Antibody Fv design against a Tissierellia DUF1292 domain

This site posed a mixed chemical problem: aromatic and aliphatic side chains lay along the target's strands, closely surrounded by aspartates and glutamates. A binder had to cover the greasy patches without leaving those acids stranded from water. The target was a DUF1292 domain-containing protein from Tissierellia, possibly just one domain of it.

Target sequence: MPEKHIFYDALGNEIEFVVKAKFNFDDQEYVALLPAKEIDALTYILKIEMNDDGEEVLVHVDDEELEEATDIYEEIIKNHLQ

Starting Fv: VH: QVQLQESGPGLVKPSETLSLTCTVSGGSTKYGLVYWGWIRQPPGKGLEWIGSIYQIGSTSYNPSLKSRVTISVDTSKNQFSLKMNSMTAADTAVYYCARGYYYFRSSSNFLLSVYLKYWGQGTLVTVSS VL: QSALTQPPSVSGAPGQRVAISCTGSSANIGAGNAVHWYQQLPRTAPKLLIYGNSRRPSGVPDRFSGSQSGTSASLVITGLQPEDEADYFCQSFDVNQPATVFGTGTKVTVL

Modelled complex:
Amino acid sequence: MPEKHIFYDALGNEIEFVVKAKFNFDDQEYVALLPAKEIDALTYILKIEMNDDGEEVLVHVDDEELEEATDIYEEIIKNHLQ
Amino acid sequence: QVQLQESGPGLVKPSETLSLTCTVSGGSTKYGLVYWGWIRQPPGKGLEWIGSIYQIGSTSYNPSLKSRVTISVDTSKNQFSLKMNSMTAADTAVYYCARGYYYFRSSSNFLLSVYLKYWGQGTLVTVSS
Amino acid sequence: QSALTQPPSVSGAPGQRVAISCTGSSANIGAGNAVHWYQQLPRTAPKLLIYGNSRRPSGVPDRFSGSQSGTSASLVITGLQPEDEADYFCQSFDVNQPATVFGTGTKVTVL
Repeated sequence: MPEKHIFYDALGNEIEFVVKAKFNFDDQEYVALLPAKEIDALTYILKIEMNDDGEEVLVHVDDEELEEATDIYEEIIKNHLQ
Repeated sequence: QVQLQESGPGLVKPSETLSLTCTVSGGSTKYGLVYWGWIRQPPGKGLEWIGSIYQIGSTSYNPSLKSRVTISVDTSKNQFSLKMNSMTAADTAVYYCARGYYYFRSSSNFLLSVYLKYWGQGTLVTVSS
Repeated sequence: QSALTQPPSVSGAPGQRVAISCTGSSANIGAGNAVHWYQQLPRTAPKLLIYGNSRRPSGVPDRFSGSQSGTSASLVITGLQPEDEADYFCQSFDVNQPATVFGTGTKVTVL
């Protein structure tokens, strides 16, 4: 079964993601997430960090860093298709 | 780099509808998760959130404005819009569009938090006869 | 609608430390919702200063720091500079309204 993450939107609706990939680059950990219940959903890449309370958080990847993470992710999915 | 620019009329008559458009340029990254919002600031006063379109999740509006506000997005044009009906003098303000990002906690209910990284320059809208 | 409460103003001499409080409730900051901070220089748009309670975006000096405890948050400016004279706003999410809520704003004056 694919790994899943659940969070809640601003109105309290449950949003379910399927984890497409987890990968590391330059001592940072990334996750690629696909919304599980939306038609034509897009994949999103977020960064996994630790907050001051020692809790994992998913945060935005700045545009330049995201380009690098995108290249790595696309290489991962390309290798799985071959 | 992301840049935002508000456009629309600077003067609106009482009872009429305000219509603003925000054009977004730059920052075309394939796997980015983004948020679009409208905020206003009456002269000399604080910031008031008007409403938001979430790329994932539901469109959300300030409850005090909800009955007269509509926000929409046209992703093919990199634009999002604000319409606000029944304008009054109390709606005179600088109107900002903003692009924001999500901050998720992995273990907590209501993980959704949004911060506004890019702001337009703002456009003054005056409601006067 | 209720806002997050901030002092209307704080002041300090160059080089000093100032702190700006942001007081919320169990429905927003106390619900575990992150606090974000914005700096607004005169006649300009707000600029993101702190996100996720304590994180600095690229380009924000480390003399700006944020923290959260209970139902409140704090922005601290150390080594106060003349260019820090601005309005500062906190922001969180209120689960009961529901709504994005801003603080009432604090003017920092450099003496």

All structures and outcomes were inferred from computational predictions, and none was measured. Numbering runs sequentially along each chain, with binder residues marked VH or VL. Each candidate was built on, and compared with, the best so far, called the working design.

1. VH L33I changed a CDR-H1 leucine lying against target Y44 and L46, and VL R55F removed a salt bridge to target E49 and a hydrogen bond to the M50 backbone. Predicted binding stayed level. The isoleucine kept both contacts, and the phenylalanine rested on target E49, N51 and V57, perhaps replacing polar bonds with packing.

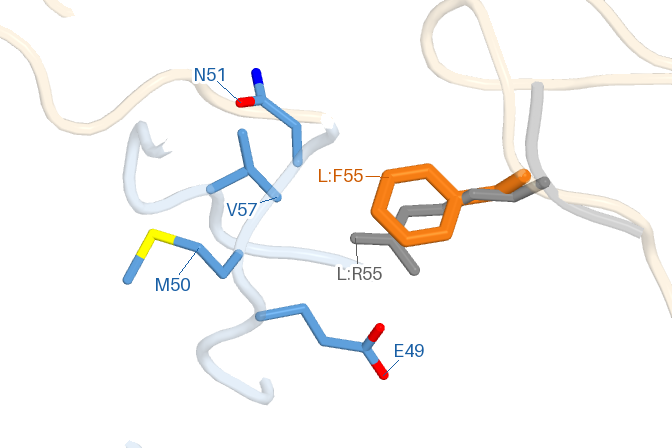
VL R55F with target E49, M50, N51 and V57, showing the old side chain in gray, the new one in orange and the target in blue. In every panel, a dashed line is a polar contact in that particular model; the text follows the consensus of the predictions, so the two can differ.

2. VH Y101S and Y103Q replaced CDR-H3 tyrosines that touched target H60 and target V57 and V59, respectively. The computed call was no difference. The smaller residues still reached H60 and V59, and a new salt bridge from VH R99 to target D63 may have offset the lost packing.

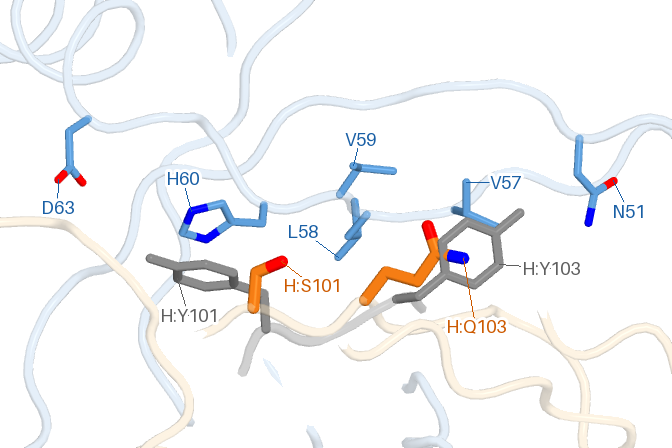
VH Y101S and Y103Q with target V57, V59, H60 and D63.

3. VH S107N and S108K altered one serine that grazed target E55 and another with no stable contact. Against the working design, the pair was predicted to be equivalent. Neither residue engaged further, and the lysine found no acidic partner.

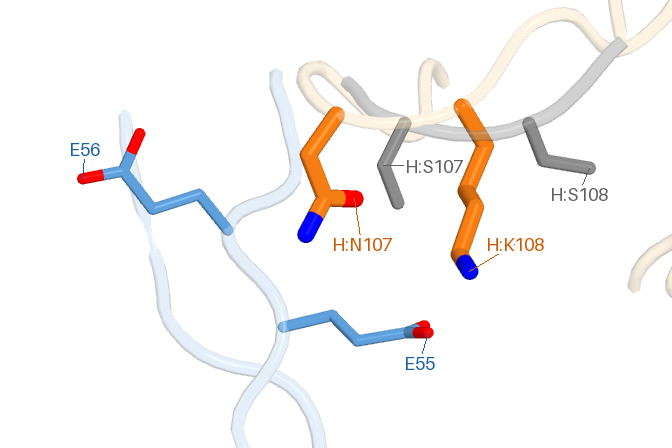
VH S107N and S108K with target E55 and E56.

4. VH S58F replaced a CDR-H2 serine hydrogen-bonded to target D9 and N13, while VL F93M changed a ring resting on target A10. The modelled complex was about as tight as before. The methionine kept A10, but VH F58 only brushed D9, suggesting that the serine's bonds were dispensable.

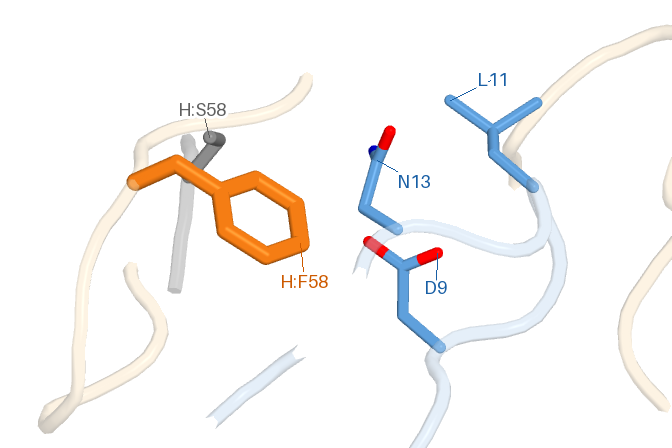
VH S58F with target D9, L11 and N13.

5. VH S108Y enlarged the unengaged serine, and VL F93Y added a hydroxyl to the ring on target A10. Together they left predicted affinity essentially unaltered. VH Y108 skimmed target E55 and VL Y93 bonded to the A10 backbone, which may have merely replaced a bond to water.

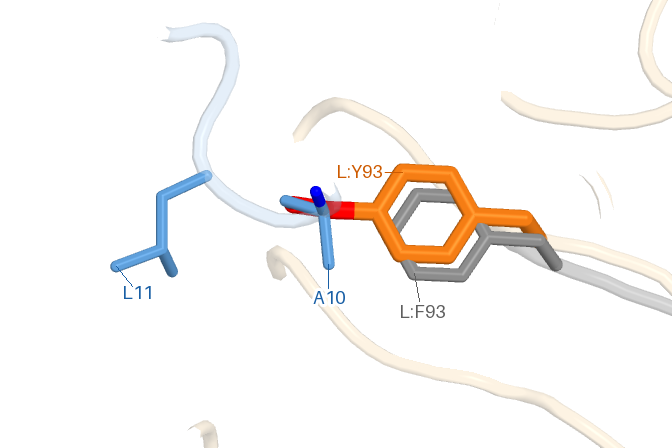
VL F93Y with target A10 and L11.

6. VH L33T and Y103S shortened the side chains covering target Y44 and L46 and target V57 and V59. Predicted binding fell sharply, and no reliable pose emerged. Withdrawing hydrophobic cover from two patches at once was a plausible cause.

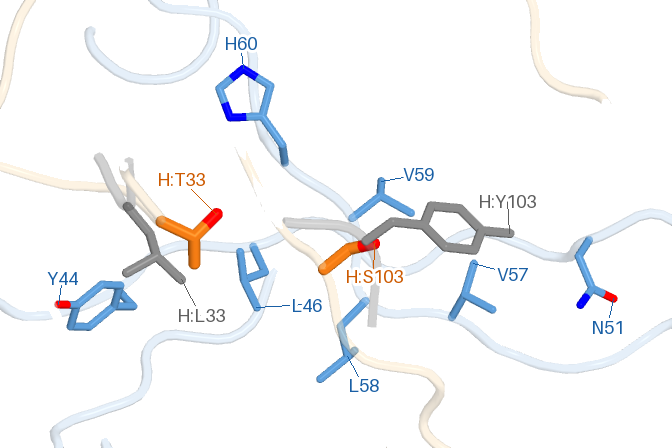
VH L33T and Y103S with target Y44, L46, V57 and V59.

7. VH Y31G removed a ring that lay against target T43, I45, T70, Y73 and E74, and VH L112M changed a leucine on target D9 and A10. The prediction showed little difference. The glycine lost steady contact, and the salt bridge from VH K30 to target E74 went too. The methionine may have compensated by packing on target Y8, D9 and I15 and pairing its backbone with Y8.

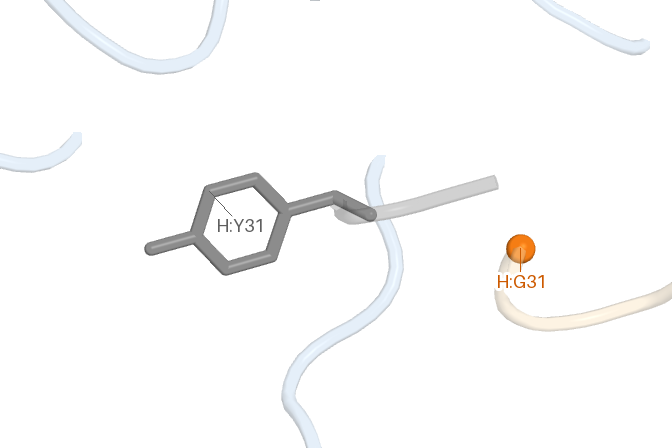
VH Y31G, with the old binder laid onto the new pose and no target residue close enough to draw.

8. VH R105Y replaced an arginine salt-bridged to target E55, and VH S106L a serine hydrogen-bonded to the backbone of target E56. The pair was predicted to bind more strongly and became the working design. The tyrosine lay on E55 and V57, while the leucine kept the backbone pairing with E56 and reached L58. VH N109 and F110 also engaged target F7 and Y8. Broader nonpolar coverage probably helped, though neither substitution was tested alone.

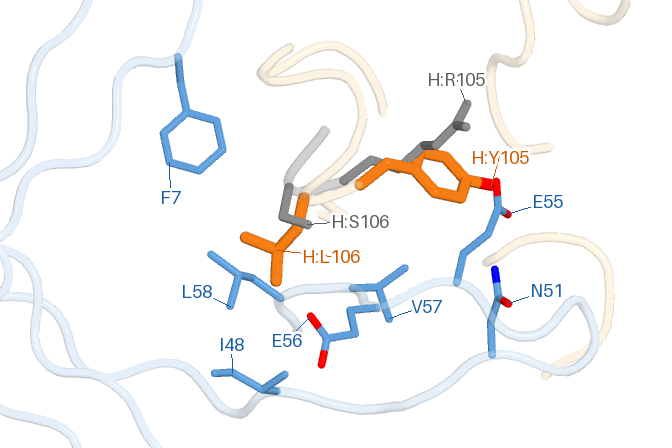
VH R105Y and S106L with target E55, E56, V57 and L58.

9. VH Q55W replaced a glutamine hydrogen-bonded to target Y44. VH N109D put a charge on a residue that touched target I6 and F7 and paired with the Y8 backbone. The modelled complex was looser. The tryptophan spread over target I15, F17, P35 and Y44, but the aspartate disengaged, possibly repelled by the acidic surface.

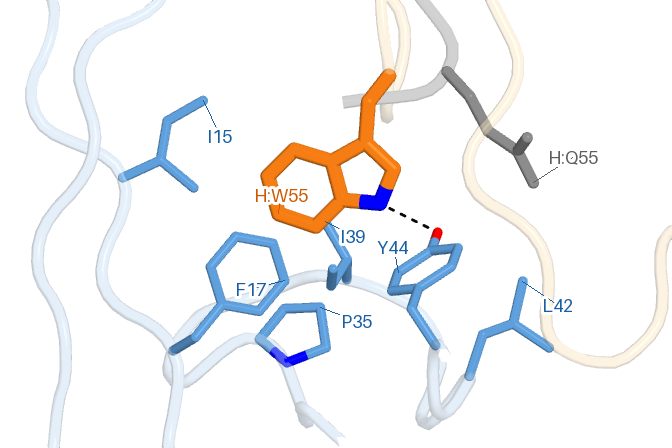
VH Q55W with target I15, F17, P35 and Y44.

10. VH Y31H shrank the ring spanning target I45, T70, Y73 and E74, and VL F93W enlarged the one on target A10. Computed affinity hardly moved. The histidine held I45 and T70 and bonded to the T43 backbone, while the tryptophan still reached only A10. Neither position seemed sensitive to ring size.

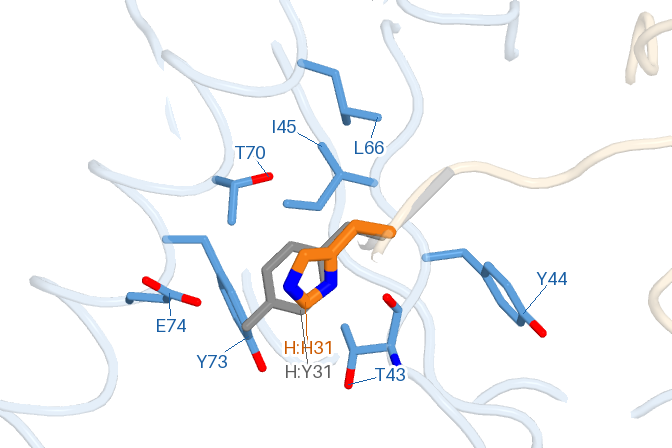
VH Y31H with target T43, I45, T70, Y73 and E74.

11. VL R55I removed the salt bridge to target E49, and VL F93M again changed the residue on target A10. Binding was flat in the prediction. The methionine stayed on A10 and the isoleucine made no lasting contact, further suggesting that the bridge contributed little.

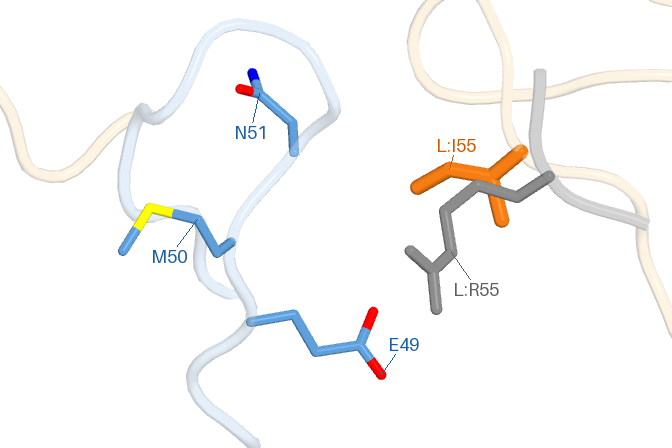
VL R55I with target E49, M50 and N51.

12. VH Y101T shortened the residue on target H60, and VH F104Y added a hydroxyl to a ring set among target F7, L46 and L58. The computed call was much worse, with no dependable pose. Since serine had been tolerated at VH 101, a hydroxyl forced into the hydrophobic patch was the likelier cause.

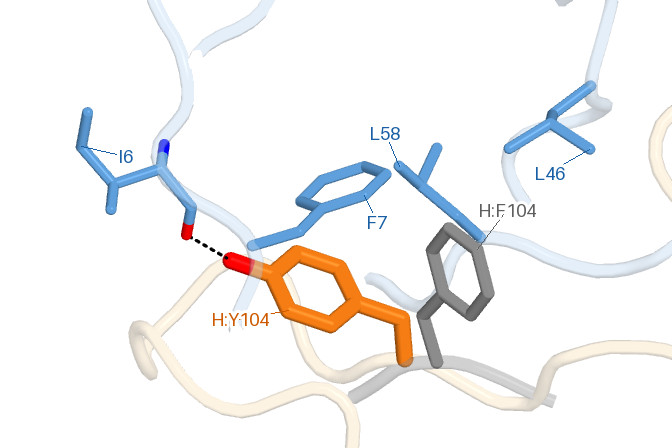
VH F104Y with target F7, L46 and L58.

13. VH Y102S changed a tyrosine that lightly touched target L58, V59 and H60, and VH L106H replaced the leucine on target E56 and L58. Predicted binding was weaker, and the pose was uncertain. Histidine may have suited L58 poorly, or the tyrosine may have supported the loop.

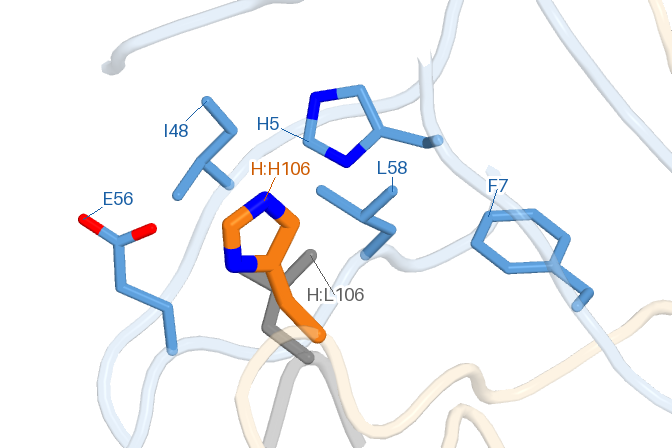
VH L106H with target I48, E56 and L58.

14. VH L33F enlarged the residue on target Y44 and L46, and VH S58K replaced the serine bonded to target D9 and N13. The complex was expected to be looser and could not be placed confidently. Crowding at VH 33 was possible, as VH 58 had already accepted a bulky residue, but the lysine could not be ruled out.

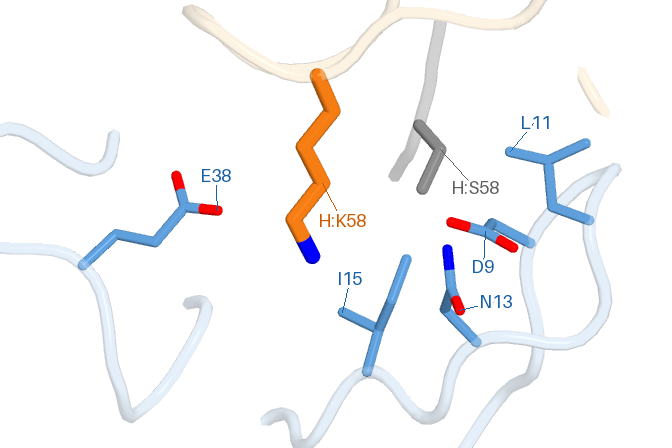
VH S58K with target D9, L11 and N13.

15. VH Y102E made the marginal tyrosine near target L58 and V59 acidic, and VH F104I replaced the ring among target F7, L46 and L58. Predicted affinity increased, and both were carried forward. The glutamate stayed marginal, while the isoleucine lost L46 but kept F7, L58 and the backbone bond to L58. The contacts did not explain the gain, though a β-branched residue might favor strand pairing.

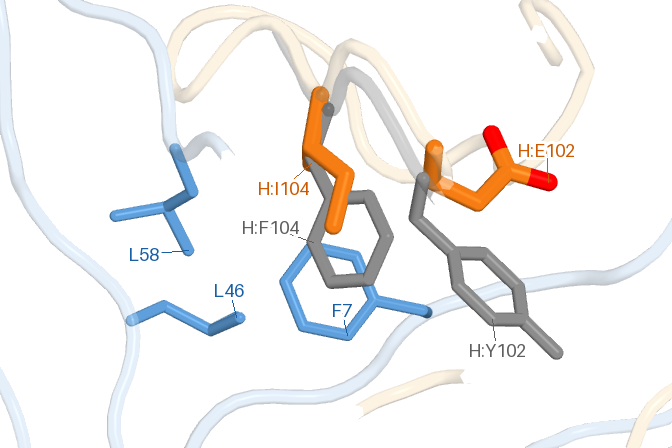
VH F104I and Y102E with target F7, L46 and L58.

16. VH Q55I changed a glutamine now just grazing target Y44, and VH Y103N shortened the cover on target V57 and V59. Predicted binding dropped steeply, leaving no trustworthy pose. Asparagine, like serine, may have been too short where glutamine had sufficed, although every such test included a second substitution.

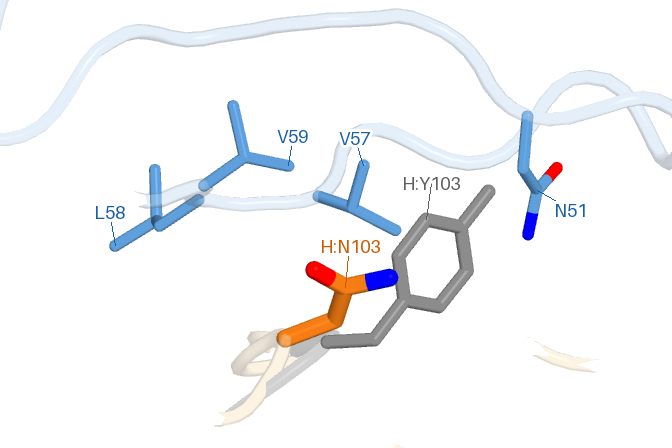
VH Y103N with target N51, V57, L58 and V59.

17. VH Y105F removed the hydroxyl from the ring on target E55 and V57, and VH Y115W enlarged a residue at the fringe of target H60. The prediction was far worse and gave no settled pose. Either loss of polarity beside the acid or crowding by tryptophan could have been responsible.

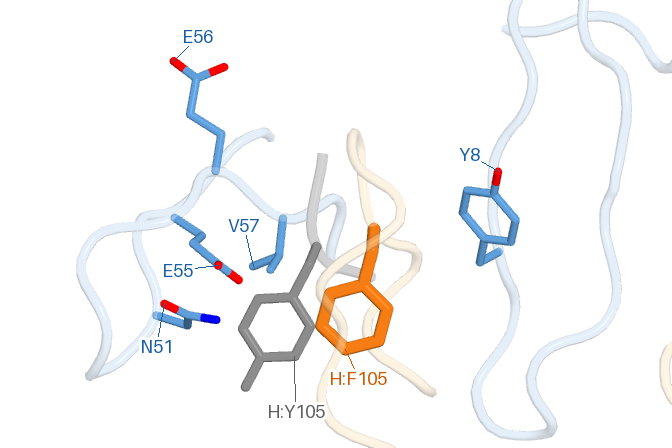
VH Y105F with target N51, E55, E56 and V57.

18. VH E102Y restored tyrosine at the edge of target L58 and V59. VL R55K replaced an arginine that bridged to target E49 but lay near the like charge of target K47. Predicted binding was much stronger, and this became the working design. Both new residues made only glancing contact, while VH Y115 gained a hydrogen bond to the target H60 backbone. Reduced repulsion or a better-supported loop may have helped, but the contacts did not account for so large a gain.

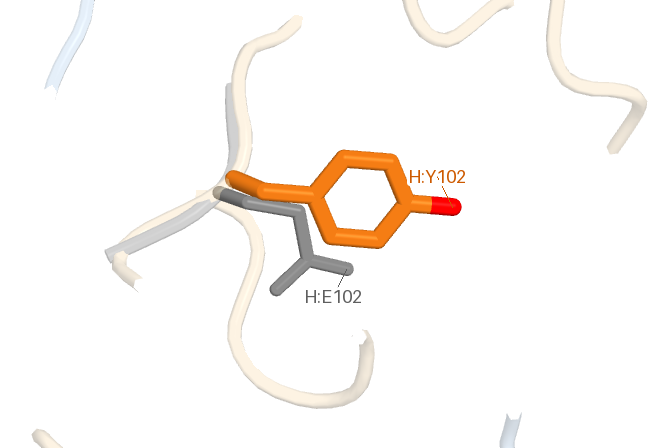
VH E102Y, with no target residue close enough to draw.

Candidate 18 was the best overall, with a confidently modelled interface and far better predicted binding than the start. It carried VH F104I, R105Y and S106L, and VL R55K.

Final Fv: VH: QVQLQESGPGLVKPSETLSLTCTVSGGSTKYGLVYWGWIRQPPGKGLEWIGSIYQIGSTSYNPSLKSRVTISVDTSKNQFSLKMNSMTAADTAVYYCARGYYYIYLSSNFLLSVYLKYWGQGTLVTVSS VL: QSALTQPPSVSGAPGQRVAISCTGSSANIGAGNAVHWYQQLPRTAPKLLIYGNSKRPSGVPDRFSGSQSGTSASLVITGLQPEDEADYFCQSFDVNQPATVFGTGTKVTVL

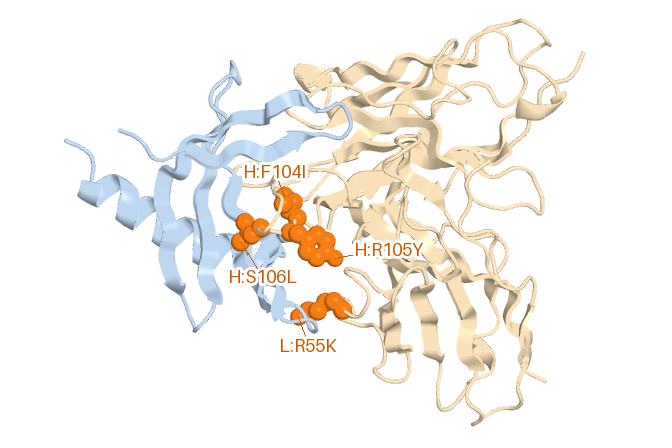
The whole final complex, with the target in pale blue, the binder in pale orange and side chains that differ from the start as orange spheres.

The predictions favored a CDR-H3 that paired its backbone with target L58, E56 and Y8 and covered the neighboring hydrophobic residues. The preferred set was isoleucine at VH 104 against target F7 and L58, tyrosine at VH 105 over E55 and V57, and leucine at VH 106 against I48 and L58. Alongside these went a side chain long enough to reach target V59 at VH 103, a neutral VH 109, and a medium aliphatic VH 33 on target Y44. Tyrosine at VH 102 and lysine at VL 55 were favored as a pair. VH 31, 107 and 108 and VL 93 tolerated variety, and salt bridges to target E49 and E55 appeared dispensable.

Because substitutions came in pairs, the cautions were tentative. The predictions argued against polar groups at VH 104 and 106, short polar residues at VH 103, an acid at VH 109, threonine or phenylalanine at VH 33, and combining VH Y105F with Y115W.